# Editing a minibinder against a bacterial DNA helicase

## The starting design

The starting design is a 75-residue minibinder that lays its strands and a loop against a bacterial ATP-dependent DNA helicase, of which the sequence shown may be a single domain.

Target: MNINTVEGVDRALFDELIAVRKKLSEDLDIAPVSIFSDYTLEEFAKRKPESKQDMISIDGVGSYKLKHYCPMFLETIQSYKAQI

Starting design: SPRVLSEAERAFVKREIAKYGLEEFEAEFNHQDDYNTMYSILVYDEGEYVPFGVLFVSPKGEKTLVLTNKKFQNQ

Computed backbone of the complex, before any changes:
């Protein structure tokens, strides 16, 4: 078992997504939880969505976040998947 | 369904944002666990919806709205 995928969550990807959220939080002056909760980021690291359509099926992704935040997280996921 | 706010939850949020001179909001379901159902709250302010806070609702119906946008936290 790869230690980075305990319980299906890719922890390396999760850590990258946490960093993206932190940057947005700092840039927008909003708390990280209002961008995406840890629950949602774990789902992203688990399911590795490849499109906005994949993302909107994940709890915590509504139309506001899909428009304003998801592009940056999708880019990170896609880049991550290209390297592994 | 936990994906849509109840009338009581909507009334609570309206009362809370009224303290900031705000009238309109949208809620987006986040997730539900054993401790809370969570919703992102966006308020209509100066012509657009912007993040306001997160609503936590306990299984007993206790409601807590936590402000998460610095724009509203110094008032």
């Amino acid at each position: 078992m790869n230690i980075n995928t305990v319980e299906g969550v890719d922890r390396a990807l999760f850590d990258e997504l946490i960093a993206v959220r932190k940057k947005l939080s700092e840039d927008l002056d909003i708390a990280p939880v209002s961008i995406f909760s840890d629950y949602t980021l774990e789902e992203f690291a688990k399911r590795k969505p490849e499109s906005k359509q994949d993302m909107i099926s994940i709890d915590g992704v509504g139309s506001y976040k899909l428009k304003h935040y998801c592009p940056m997280f999708l880019e990170t996921i896609q880049s991550y998947k290209a390297q592994i | 369904s936990p994906r849509v706010l109840s009338e009581a939850e909507r009334a609570f949020v309206k009362r809370e944002i009224a303290k900031y001179g705000l009238e309109e909001f949208e809620a987006e379901f986040n997730h539900q666990d054993d401790y809370n159902t969570m919703y992102s709250i966006l308020v209509y302010d100066e012509g657009e919806y912007v993040p306001f806070g997160v609503l936590f609702v306990s299984p007993k119906g206790e409601k807590t709205l936590v402000l998460t946008n610095k724009k509203f936290q110094n008032q």

All structures and binding outcomes here are computational predictions, and none has been measured.

The binder's first strand, E28 through H31, runs past the target's D59, G60 and the helix beginning at S63, and also reaches target S37 and Y39. On the second strand, binder S40 hydrogen-bonds to target K65, and binder L42 rests against target Y64. The third strand places P51 against target I30 and Y64, and V54 against target V33. The binder's T68–K70 loop follows the target's D29–A31 loop, while binder R3 forms a salt bridge with target D59.

Each candidate makes one edit to the binder, starting from the best design so far.

## T68I

T68I against the starting design: the predicted advantage goes to the starting design, by a wide margin. Binder T68 lies against target A31, shares a backbone hydrogen bond with it, and hydrogen-bonds to target S34. Isoleucine keeps the branched shape but has no hydroxyl, and the candidate cannot be placed reliably on the target. The site probably needs a small polar group.

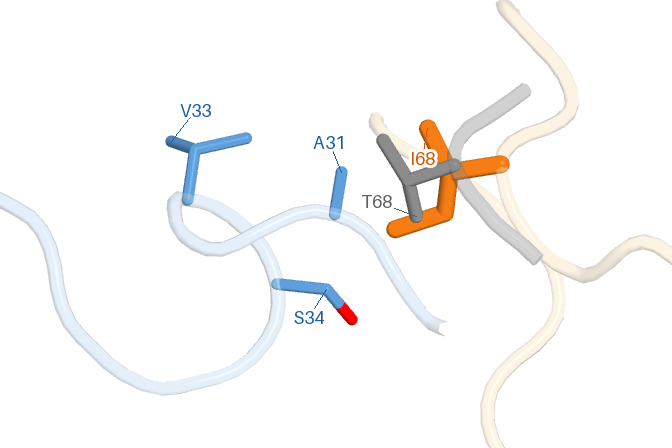
T68I near target A31, V33 and S34, with the old side chain in gray, the new one in orange and target residues in blue. These views use one predicted model apiece and draw its polar contacts as dashes; the discussion ignores those that don't recur across predictions.

## R3Y

The R3Y candidate, set against the starting design, is predicted to be a weaker binder. Arginine in this binder loop pairs with target D59, whereas tyrosine makes no lasting target contact. Losing the charge pair is the likely cost.

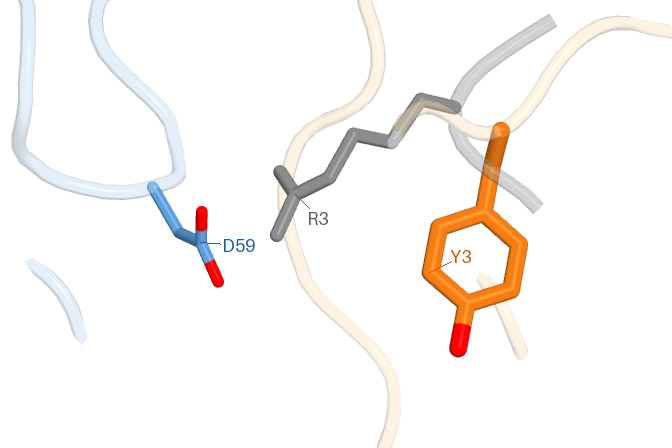
R3Y beside target D59.

## E9A

E9A behaves in the model as an improved binder and becomes the best design so far. Position 9 lies in the binder's first helix, and neither side chain holds a steady contact with the target, so the contacts do not explain the gain. Alanine favors helices and may help the fold, but that is conjecture.

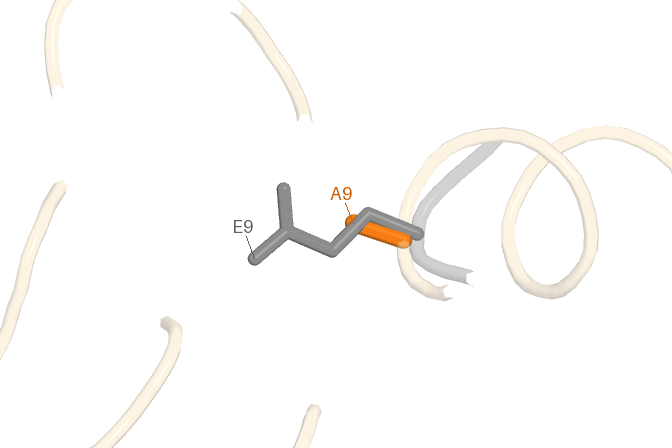
E9A, with no target residue close enough to be drawn.

## E28D

For E28D, the computed call is binding greatly weakened relative to the E9A design. Binder E28 lies against target G62 and hydrogen-bonds to the backbone of S63 and Y64. The first turn of a helix exposes backbone NH groups that suit a carboxylate. Aspartate keeps the charge but is one carbon shorter, and no dependable pose emerges, suggesting that reach matters.

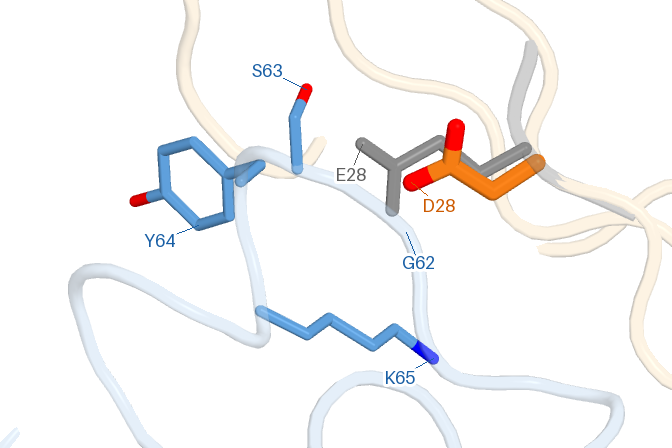
E28D beside target G62, S63, Y64 and K65.

## H31I

Modelling places H31I far below the best design so far. Binder H31, on the first strand, rests against target Y39; with isoleucine, the arrangement of the complex becomes uncertain. A flat, polar ring may fit this tyrosine in a way that a branched aliphatic group cannot.

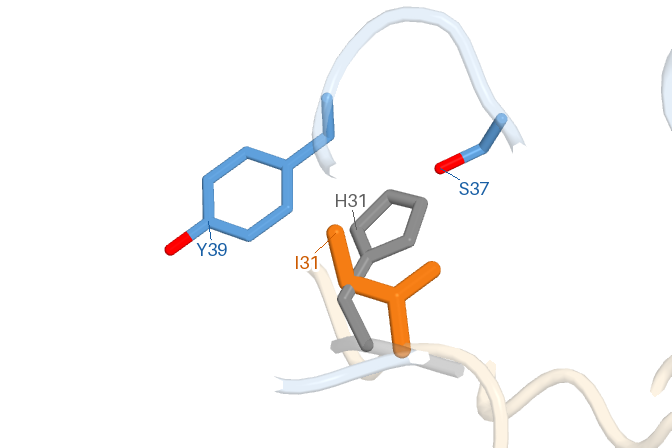
H31I near target S37 and Y39.

## S40K

S40K against the best design so far: the existing design has a large predicted advantage. Binder S40 hydrogen-bonds from the second strand to target K65, and the lysine candidate finds no convincing placement. The edit removes the hydroxyl and brings a long, positive side chain toward another lysine, either of which could be costly.

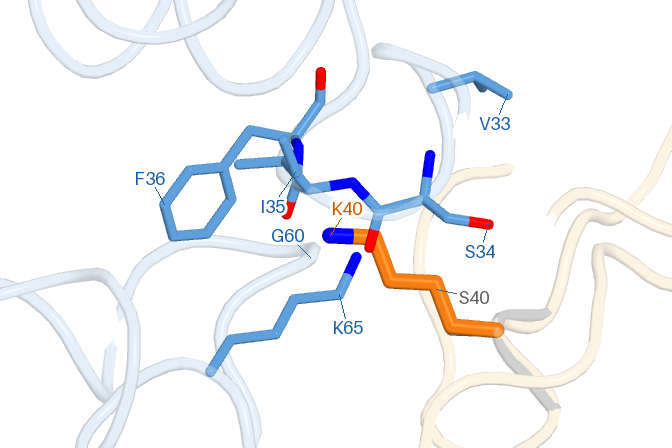
S40K laid onto the earlier design's pose, among target residues including V33, S34, G60 and K65.

## S40A

The S40A candidate is also expected to bind far more weakly than the best design so far. Alanine adds neither bulk nor charge, yet it too leaves the pose unresolved. Both edits at this position remove the hydrogen bond to target K65, making the serine hydroxyl the likely requirement.

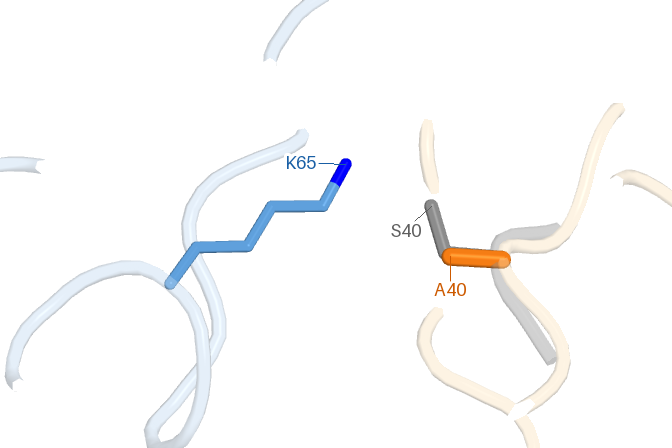
S40A beside target K65.

## E28K

E28K behaves in the model as a severely compromised binder, with no trustworthy placement. Lysine is long enough to reach the backbone of target S63 and Y64, but it cannot accept hydrogen bonds as glutamate does. Its charge is also likely to be unwelcome at the positive end of a helix.

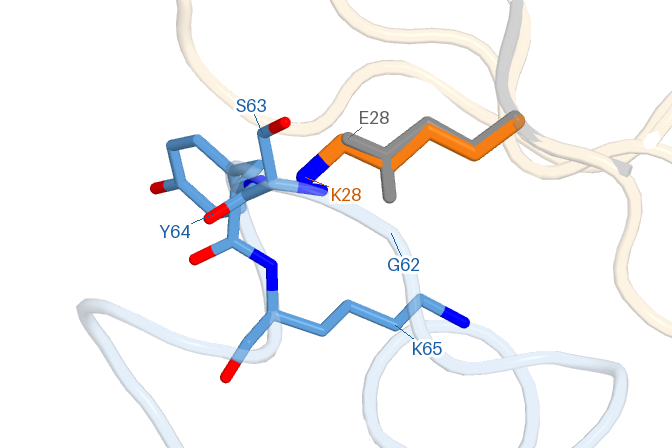
E28K laid onto the earlier design's pose, near target G62, S63, Y64 and K65.

## L42Y

For L42Y, the predicted call is improved binding, and the edit is carried forward with E9A. Both leucine and tyrosine lie against target Y64 from the binder's second strand, but a ring offers a flatter face that may suit an aromatic neighbor. Binder E28 also gains a further hydrogen bond to target S63.

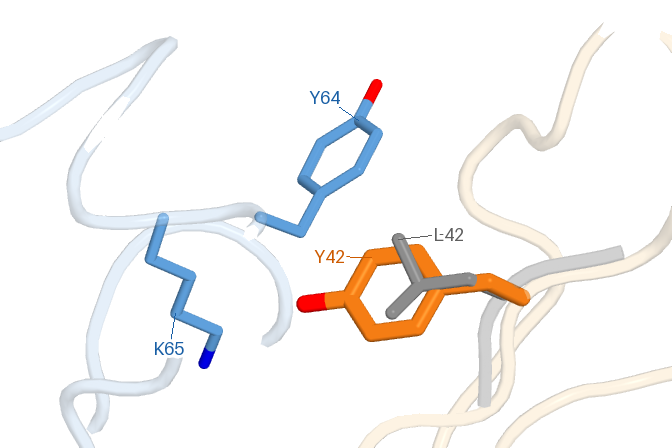
L42Y beside target Y64 and K65.

## Y42H

Modelling places Y42H about level with the best design so far, and Y42 stays. Histidine keeps the contact with target Y64. Binder E28 loses its extra bond to target S63 and now touches the side of Y64. The tie suggests that a ring at position 42 matters more than that extra bond.

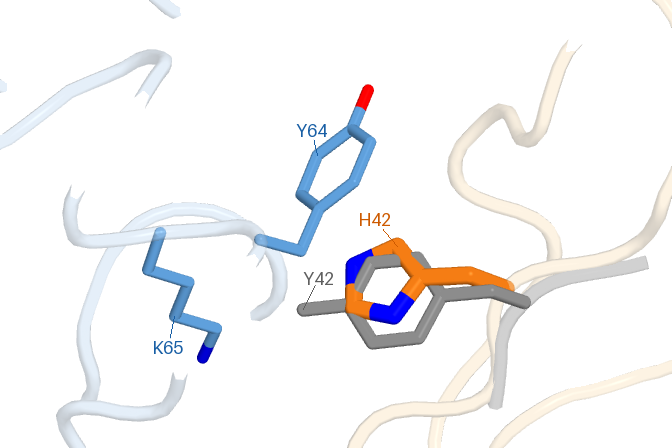
Y42H beside target Y64 and K65.

## F29Y

F29Y against the best design so far: a predicted tie, so F29 is retained. Phenylalanine on the binder's first strand rests against target D59, while tyrosine only grazes D59 and G60. The added hydroxyl appears to contribute little, and the looser contact has no evident cost.

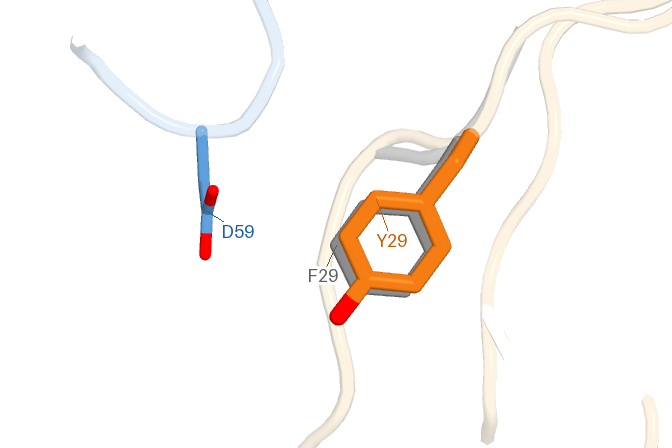
F29Y beside target D59.

## E28N

The E28N candidate, set against the best design so far, is predicted to bind more weakly. Short, neutral asparagine only brushes target G62 and S63, losing glutamate's hydrogen bonds to S63 and Y64. This again suggests a need for reach. The drop is milder than with aspartate, although the two edits start from different designs.

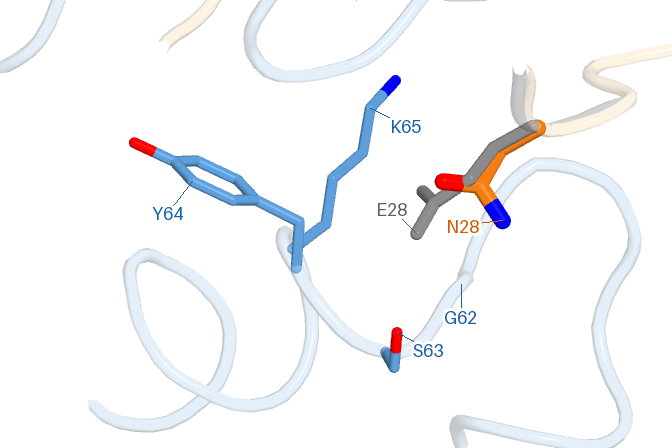
E28N near target G62, S63, Y64 and K65.

## E28F

E28F behaves in the model as a much poorer binder, and no reliable complex results. Phenylalanine offers bulk but no partner for the backbone of target S63 and Y64. All four replacements suggest that this position needs glutamate's length together with its hydrogen-bond acceptors.

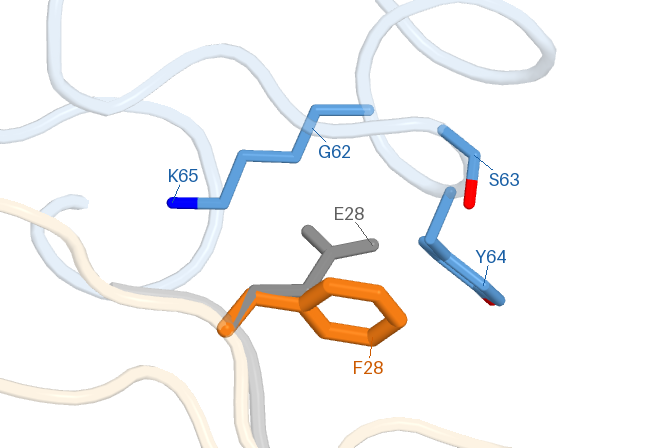
E28F laid onto the earlier design's pose, near target G62, S63, Y64 and K65.

## N30D

For N30D, the computed call is improved binding, and it joins E9A and L42Y in the best design so far. Binder N30 hydrogen-bonds to target S37, lies against G60 and pairs with its backbone. Aspartate, nearly identical in shape, preserves all of this and adds a salt bridge to target K65. That charge pair probably explains the gain, which comes even though binder E28 loses its extra bond to target S63.

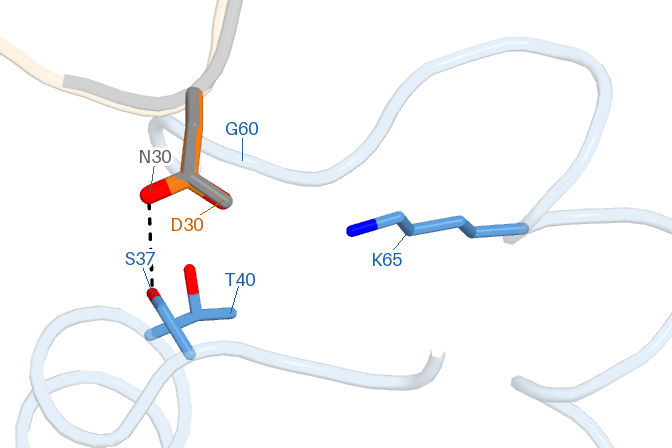
N30D among target S37, T40, G60 and K65.

## K70N

Modelling places K70N on a par with the best design so far, and K70 stays. Both residues in this binder loop lie against target D29 and make a backbone hydrogen bond with it. Asparagine adds another hydrogen bond to D29 without evident benefit, suggesting that the shared backbone contact matters more than the side chain.

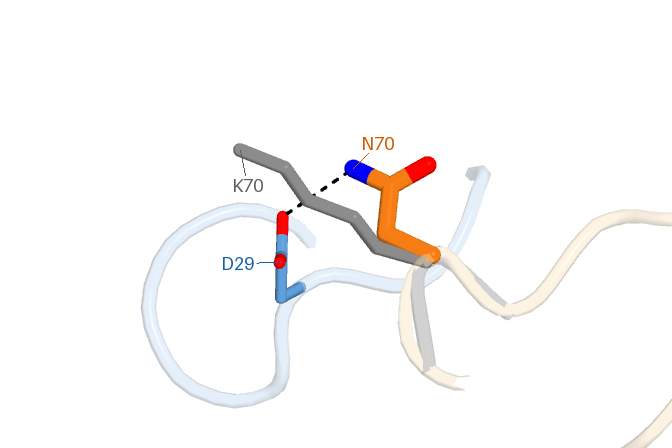
K70N beside target D29.

## D30G

D30G against the best design so far: the predicted advantage stays with D30. Glycine keeps the backbone bond to target G60 but gives up the packing there, the hydrogen bond to S37 and the salt bridge to K65. Binder M38 also loses a contact with target V33. Backbone pairing alone seems unable to replace these interactions, and glycine may loosen the strand as well.

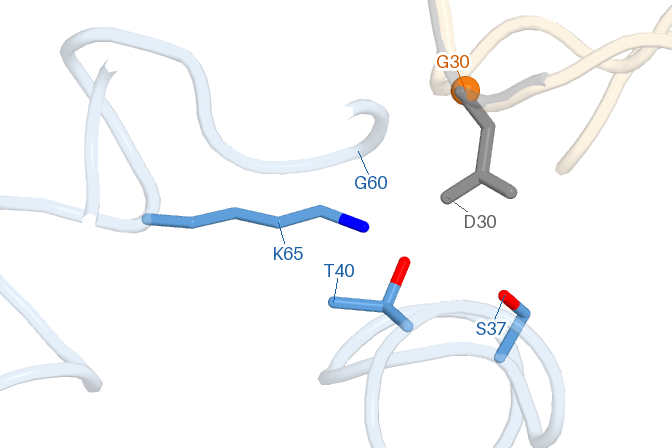
D30G among target S37, T40, G60 and K65.

## The resulting design

The best design overall carries E9A, L42Y and N30D. It is predicted to bind far better than the starting design, and its interface is modelled with confidence.

Final design: SPRVLSEAARAFVKREIAKYGLEEFEAEFDHQDDYNTMYSIYVYDEGEYVPFGVLFVSPKGEKTLVLTNKKFQNQ

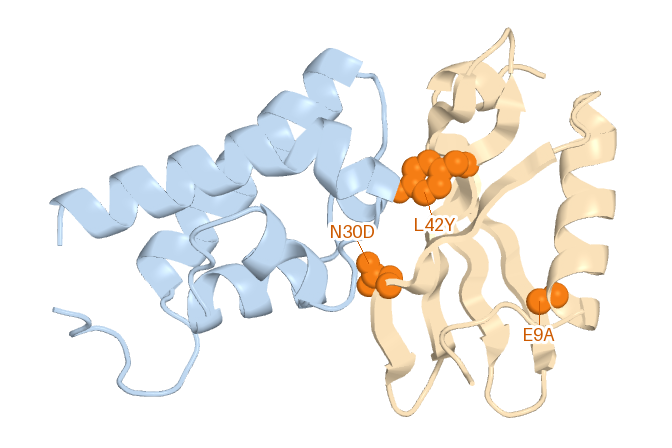
The final complex, with the target in pale blue, the binder in pale orange and side chains that differ from the start as orange spheres.

## What this target wants from a binder

The predictions favor precisely placed polar groups. On the binder, these are glutamate at 28 for the backbone of target S63 and Y64, serine at 40 and aspartate at 30 for target K65, threonine at 68 for target S34, and arginine at 3 for target D59.

They also favor rings against the target's tyrosines: histidine at binder position 31 for Y39, and tyrosine or histidine at 42 for Y64. Binder M38, P51, V54 and N69 add packing around target I30, V33, S37 and Y64, though their importance is untested. Positions 29 and 70 each tolerate the one alternative tried, and alanine at 9 helps for reasons the contacts do not reveal.

The predictions argue against shortening E28, reversing its charge or making it hydrophobic, and against removing the hydroxyl at 40 or 68. They likewise disfavor an aliphatic replacement for H31, glycine at 30 and loss of the positive charge at 3.